# Side-chain swaps in a minibinder against a Bacteroidota phosphatase domain

The target was a phosphotyrosine protein phosphatase I domain-containing protein from Bacteroidota.

Target sequence: MKILILCSDNSCLSQIAQGWLQSFDRTLIVHSAGISPAIEVHPLAVQTLASSGIDISHHKPEAVEKYIDEPWDYVITVSRDAEENCPAFTGKVRNLIHTSFYNPARAKGTPESIAGEFRRISNQVKMKMYDLYCDEIQNGGYGPTCTCGANRFCRCN

Starting minibinder: SKKRRKKIQKEIDKIFKILRKINKKIKKKKNRLEKETDDEKEKDILEEEISKLIDEEEILDKKSDKLFKKLN

Computed backbone of the complex, before any changes:
């Protein structure tokens, strides 16, 4: 199962989502990329996932163009910018999912308040990625037997 | 084992069900705080309620993290 997760710059949201989704099942092949990649992963994204036992300290942002000619079982956009500016893929994409989150890198306040926003958003991403994993990904890339919106990601034909 | 993994996932599902309810309550109270109240007394009550819910959320999030470590 090959999964690509996209955000604007691959420094925060898509890195957090990649870390969580990969942590659920080591058989998954999970990559992330950005529309306009940053130079580095956000230090608070690294610290936040480390506090949950997930090491992304070796990750670096990548451009989505690296991945557009490969086949993907899932492409997941996790920011509004990625949803709106997702490039055309030349490789086969079986499922395209849009699930946007508030970008905690935009938070303002004390360092402690900002770190709190990263933890809160990371937990929201954790829950959403786990729902997708349980409802679809671990079932071979389709929802369970339901033909209507029984799961939150249903793609009934 | 598959049976142990399934039991751990069931525990995570229970925690997430509670967390979804807490997240909804926080969102509703934050929206009310932003849009509907100019009363400083009501603002203080809402902020305290939000703080309590965030504390509950953190306890449950740490519980789920420990369970995810057991899945690996």

All structures and outcomes here were computed, with no affinity measured.

## 1. F16H+R20I

In the binder's first helix, Phe16 rested against target Lys126, Met127 and Tyr130, while Arg20 touched target Met127 and formed a salt bridge with Asp131. Swapping both brought a large predicted loss. The design could not be placed reliably on the target. Losing a hydrophobic ring and a charge pair together may have been responsible.

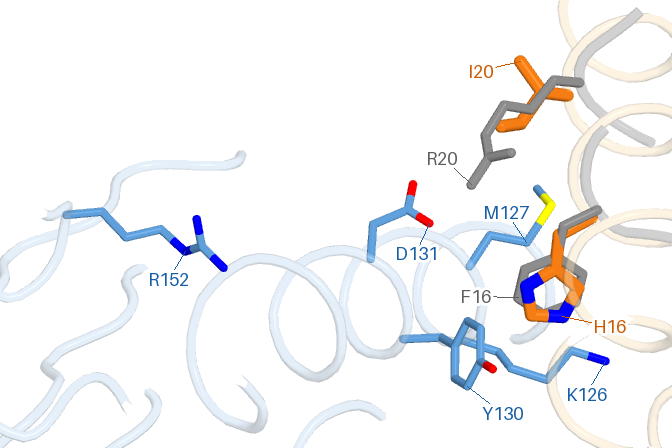
F16H+R20I, with old side chains in gray, new ones in orange, and target Lys126, Met127, Tyr130 and Asp131 in blue. Dashes in these pictures mark polar contacts in a single prediction; the text follows the consensus of the predictions, so the two can differ.

## 2. F68W

Binder Phe68, on the second helix, sat among target Phe24, Lys126 and Tyr130. With tryptophan there, the design scored far below the parent sequence, meaning the best design so far. No convincing complex emerged, perhaps because the larger indole did not fit this patch.

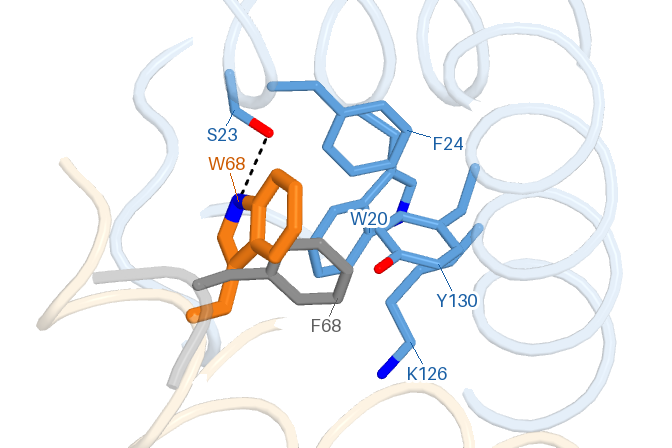
F68W beside target Trp20, Phe24, Lys126 and Tyr130.

## 3. R5L

Near the binder's N-terminus, Arg5 hydrogen-bonded to target Tyr133 and the backbone of Phe24. Predicted binding was weaker with leucine, which only grazed target Arg152. Binder Gln9 also traded target Gln138 for Phe153 and Cys154. A leucine side chain cannot donate hydrogen bonds, and the new contacts apparently did not compensate in this background.

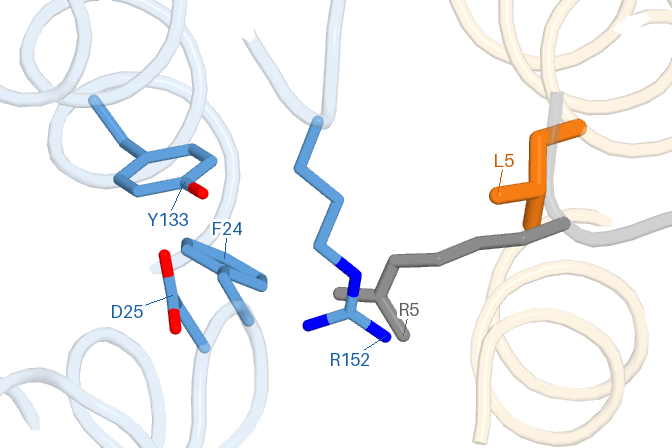
R5L with target Phe24, Asp25, Tyr133 and Arg152.

## 4. K30S+D61P

Binder Lys30, on the first helix, lay near the like charge of target Arg120. On the second, Asp61 hydrogen-bonded to target Asn123 and paired with Lys126. This design was a much poorer predicted binder, with no dependable pose. Proline is the likelier culprit, since it removes the carboxylate and disrupts helices, but it was not tested alone.

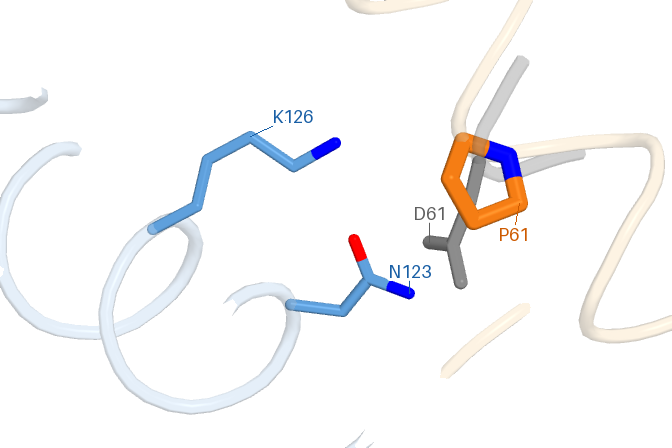
D61P next to target Asn123 and Lys126.

## 5. K30W+S64Q

Binder Lys30, near target Arg120, changed together with second-helix Ser64, which hydrogen-bonded to target Lys126. The pair was expected to hurt badly. The binding geometry was too uncertain to interpret, though either larger side chain could have crowded the interface.

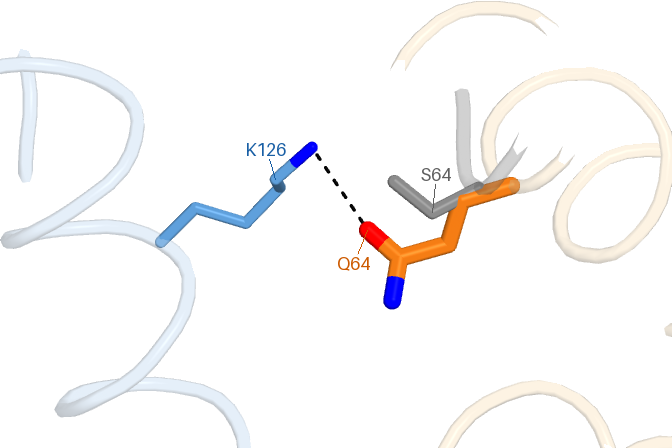
S64Q and target Lys126.

## 6. S64E+N72K

These swaps replaced binder Ser64, the partner of target Lys126, and the terminal Asn72, which brushed target Ser23. A large predicted loss followed, and no trustworthy pose was found. Glutamate might seem a natural match for lysine, but size may matter more than charge at position 64. The added lysine could also have contributed.

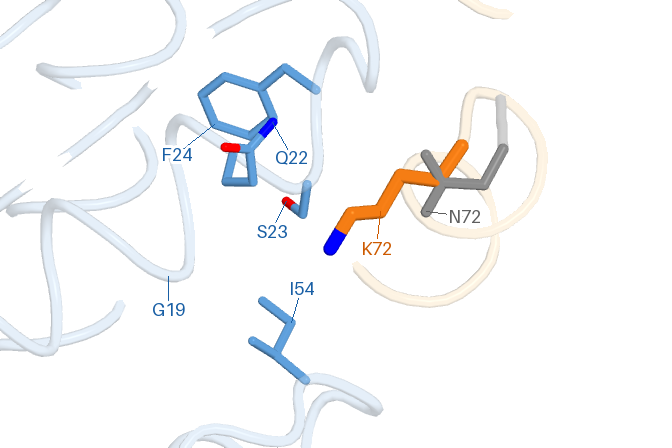
N72K, with the variant laid onto the earlier design's pose, near target Gln22, Ser23 and Phe24.

## 7. L19A+F68L

Binder Leu19, in the first helix, leaned on target Met127, and binder Phe68 on target Phe24, Lys126 and Tyr130. Shrinking both gave a predicted gain, and this became the parent sequence. Ala19 and Leu68 kept the same partners, although binder Asp61 lost its salt bridge to target Lys126. Less bulk may have eased the fit, but the contacts do not explain the gain.

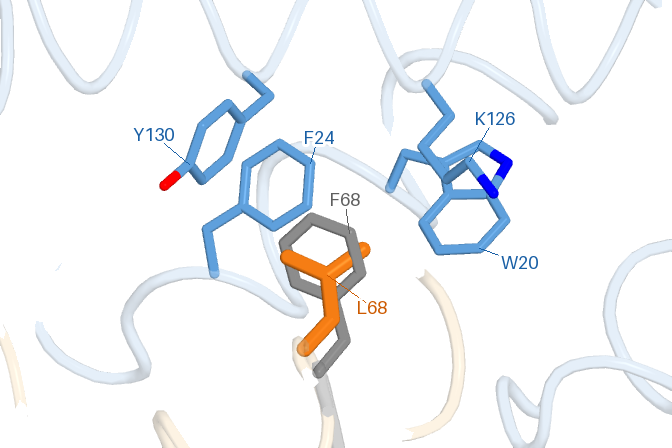
F68L among target Trp20, Phe24, Lys126 and Tyr130.

## 8. Q9K+E58I

Gln9, on the binder's first helix, hydrogen-bonded to target Gln138, and Glu58, on its second, paired with target Arg119. The design scored about level with the parent sequence and was not kept. Lys9 made only glancing contacts, while Ile58 lay against Arg119 and binder Glu57 took over the salt bridge. Gains and losses may have cancelled.

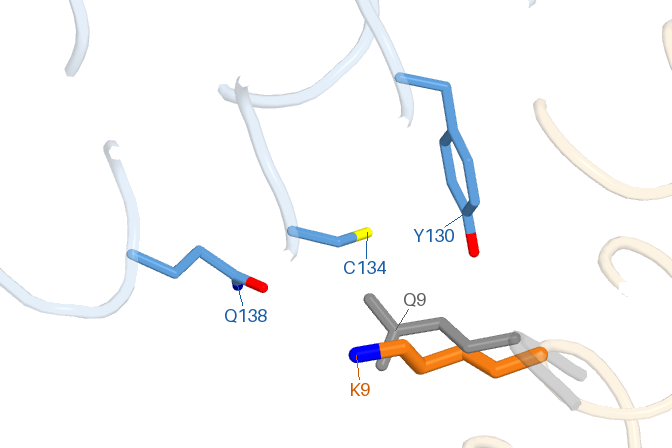
Q9K near target Tyr130, Cys134 and Gln138.

## 9. K27D+E58I+L68F

In the binder, first-helix Lys27 scarcely reached target Gln124, Glu58 paired with target Arg119, and Leu68 contacted target Phe24, Lys126 and Tyr130. Predicted binding was stronger, so all three swaps were carried forward.

Asp27 formed a salt bridge with target Arg120, and the restored Phe68 occupied its old patch. Ile58 rested on target Arg119, which now paired with binder Glu57 and Asp61. Better charge matching around these arginines is a plausible reason, though no single swap can take the credit.

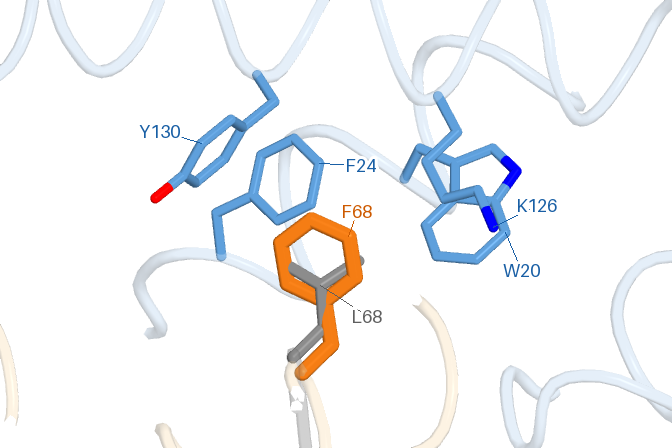
L68F with target Trp20, Phe24, Lys126 and Tyr130.

## 10. R20K+D61Y+F68M

Binder Arg20 touched target Met127 and Asp131, binder Asp61 bridged target Arg119 and Lys126, and binder Phe68 met target Phe24, Lys126 and Tyr130. The triple swap scored far below the parent sequence. Lys20 kept the Asp131 salt bridge and Met68 kept its neighbors, but Tyr61 simply lay against target Asn123 and Met127. Binder Glu57 also lost its bonds to target Arg119 and Asn123, so damage to this polar network probably contributed.

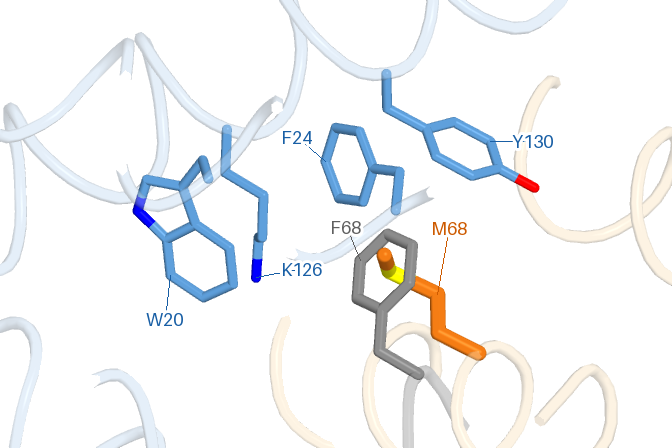
F68M against target Trp20, Phe24, Lys126 and Tyr130.

## 11. Q9V

By now binder Gln9 only skimmed target Tyr130 and Gln138. Valine made a better predicted binder and joined the parent sequence. It nestled against target Phe153 and Arg155, with a backbone hydrogen bond to Tyr130. Binder Lys2 and Arg5 gained hydrogen bonds to the target backbone at Gly149 and Arg152, respectively. A compact hydrophobic side chain seemed to give the target's C-terminal loop a surface to settle on.

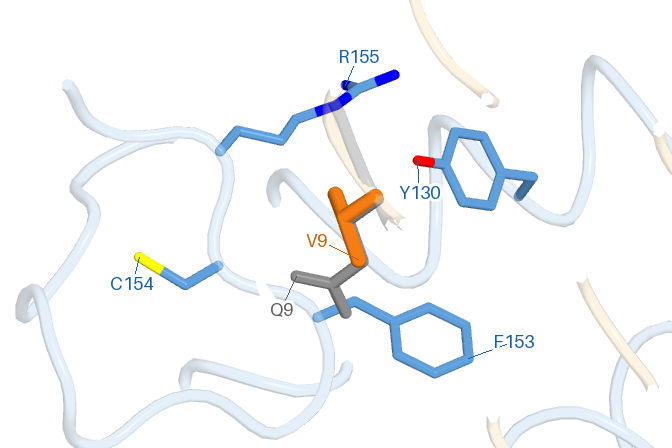
Q9V, with the old binder laid onto the new pose, beside target Tyr130, Phe153, Cys154 and Arg155.

## 12. F16M+S64N

Binder Phe16 spanned target Lys126, Met127 and Tyr130, while binder Ser64 hydrogen-bonded to that same lysine. Predicted binding became much weaker. Met16 retained only Met127 and Tyr130, and Asn64 hardly touched Lys126. Both swaps thus loosened the hold on this lysine, which may explain the size of the loss.

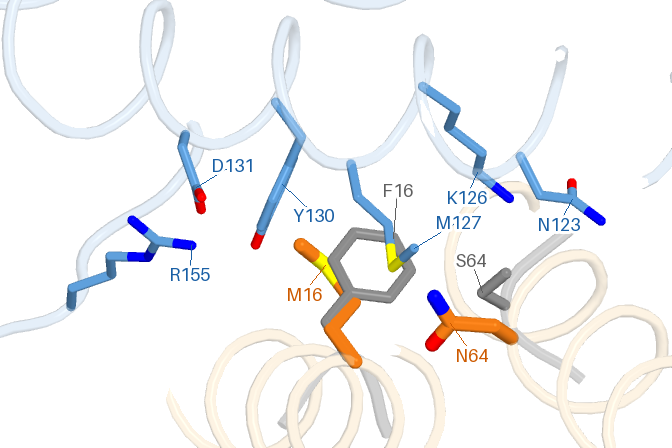
F16M+S64N around target Asn123, Lys126, Met127 and Tyr130.

## 13. D13L+F16Y

Binder Asp13 hydrogen-bonded to target Tyr130 and paired with Arg155. One turn along, binder Phe16 covered target Lys126, Met127 and Tyr130. Replacing them was expected to hurt. The pose shifted, Leu13 kept only packing against Tyr130, and Tyr16 lost Lys126. Binder Lys2 and Arg5 also lost their hydrogen bonds to the target's C-terminal loop, suggesting a poorer fit there.

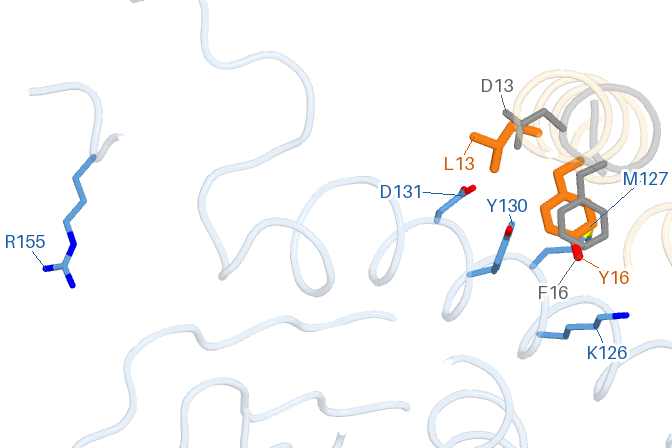
D13L+F16Y with target Lys126, Met127, Tyr130 and Arg155.

## 14. D65E

On the binder's second helix, Asp65 hydrogen-bonded to target Ser52 and formed a salt bridge with Lys126. Glutamate scored below the parent sequence. It made neither bond and only brushed target Ser51 and Ser52. Since the charge was unchanged, the extra methylene probably put the carboxylate out of position.

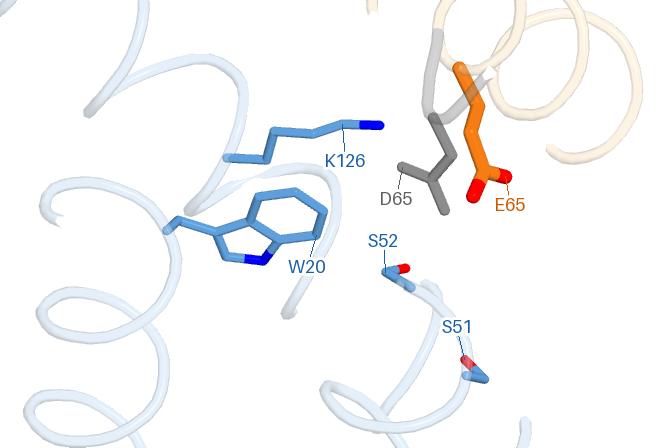
D65E near target Trp20, Ser51, Ser52 and Lys126.

## 15. V9K+F16I+N72Q

In the binder, Val9 sat against target Phe153 and Arg155, Phe16 covered target Lys126, Met127 and Tyr130, and Asn72 grazed target Ser23 and Arg152. The result was a large predicted loss, without a credible bound structure. Lysine may have been repelled by Arg155, and isoleucine may have been a poor substitute for the flat ring.

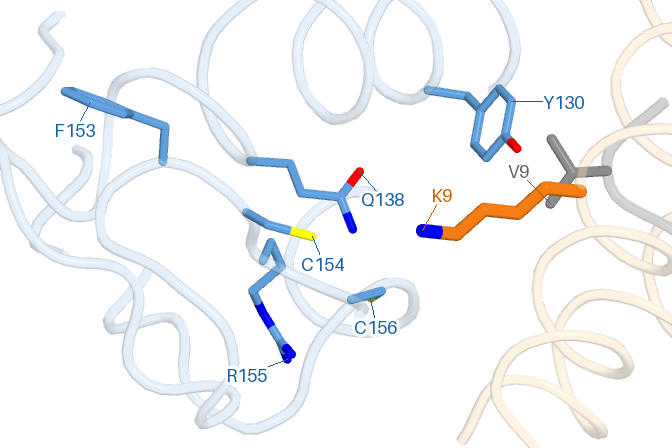
V9K beside target Tyr130, Phe153, Cys154 and Arg155.

## 16. R5L+I12V+E57D

Binder Arg5 bonded to the backbone of target Arg152, close to its like charge. Binder Ile12 touched target Tyr130, and binder Glu57 engaged target Arg119 and Asn123. Predicted binding was essentially unchanged, and the parent sequence stayed. Val12 and Asp57 preserved their contacts, while Leu5 barely reached Arg152. Unlike in design 3, removing Arg5 may have relieved enough repulsion to offset the lost bonding, though the other swaps could also have compensated.

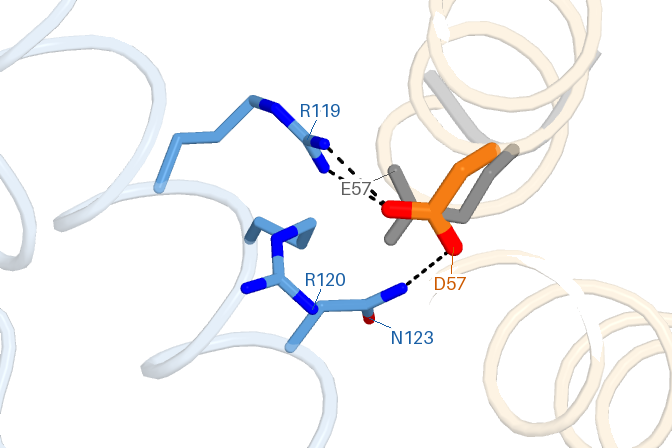
E57D with target Arg119, Arg120 and Asn123.

## What this target wants from a binder

Design 11 was the best overall and scored far above the start, with a confidently predicted interface. Its net swaps were Q9V+L19A+K27D+E58I.

Final sequence: SKKRRKKIVKEIDKIFKIARKINKKIDKKKNRLEKETDDEKEKDILEEEISKLIDEEIILDKKSDKLFKKLN

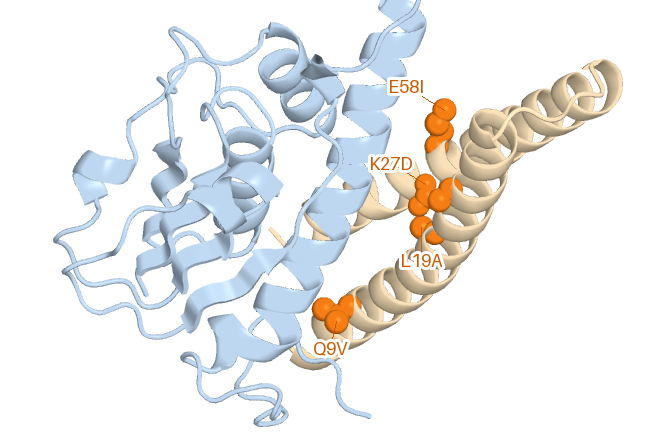
The final complex, with the target in pale blue, the binder in pale orange and side chains that differ from the start as orange spheres.

The predictions favor a hydrophobic center over target Phe24, Lys126, Met127 and Tyr130, supplied by binder Phe16 and Phe68 with Ile12 and a small Ala19 alongside. Every design replacing Phe16 scored lower, though each carried other swaps. Leucine was also accommodated at 68, whereas tryptophan was not. At binder position 9, valine is favored against target Phe153 and Arg155.

Around that center, they favor matched charges. Binder Asp13, Asp27 and Arg20 face target Arg155, Arg120 and Asp131, respectively. Binder acids at 57, 61 and 65 meet target Arg119 and Lys126, with binder Ile58 resting on the arginine. Either acid appeared acceptable at 57, but 65 preferred aspartate.

On the less direct evidence of combined swaps, the predictions also favor keeping a small serine at binder position 64 and avoiding proline or tyrosine in place of Asp61.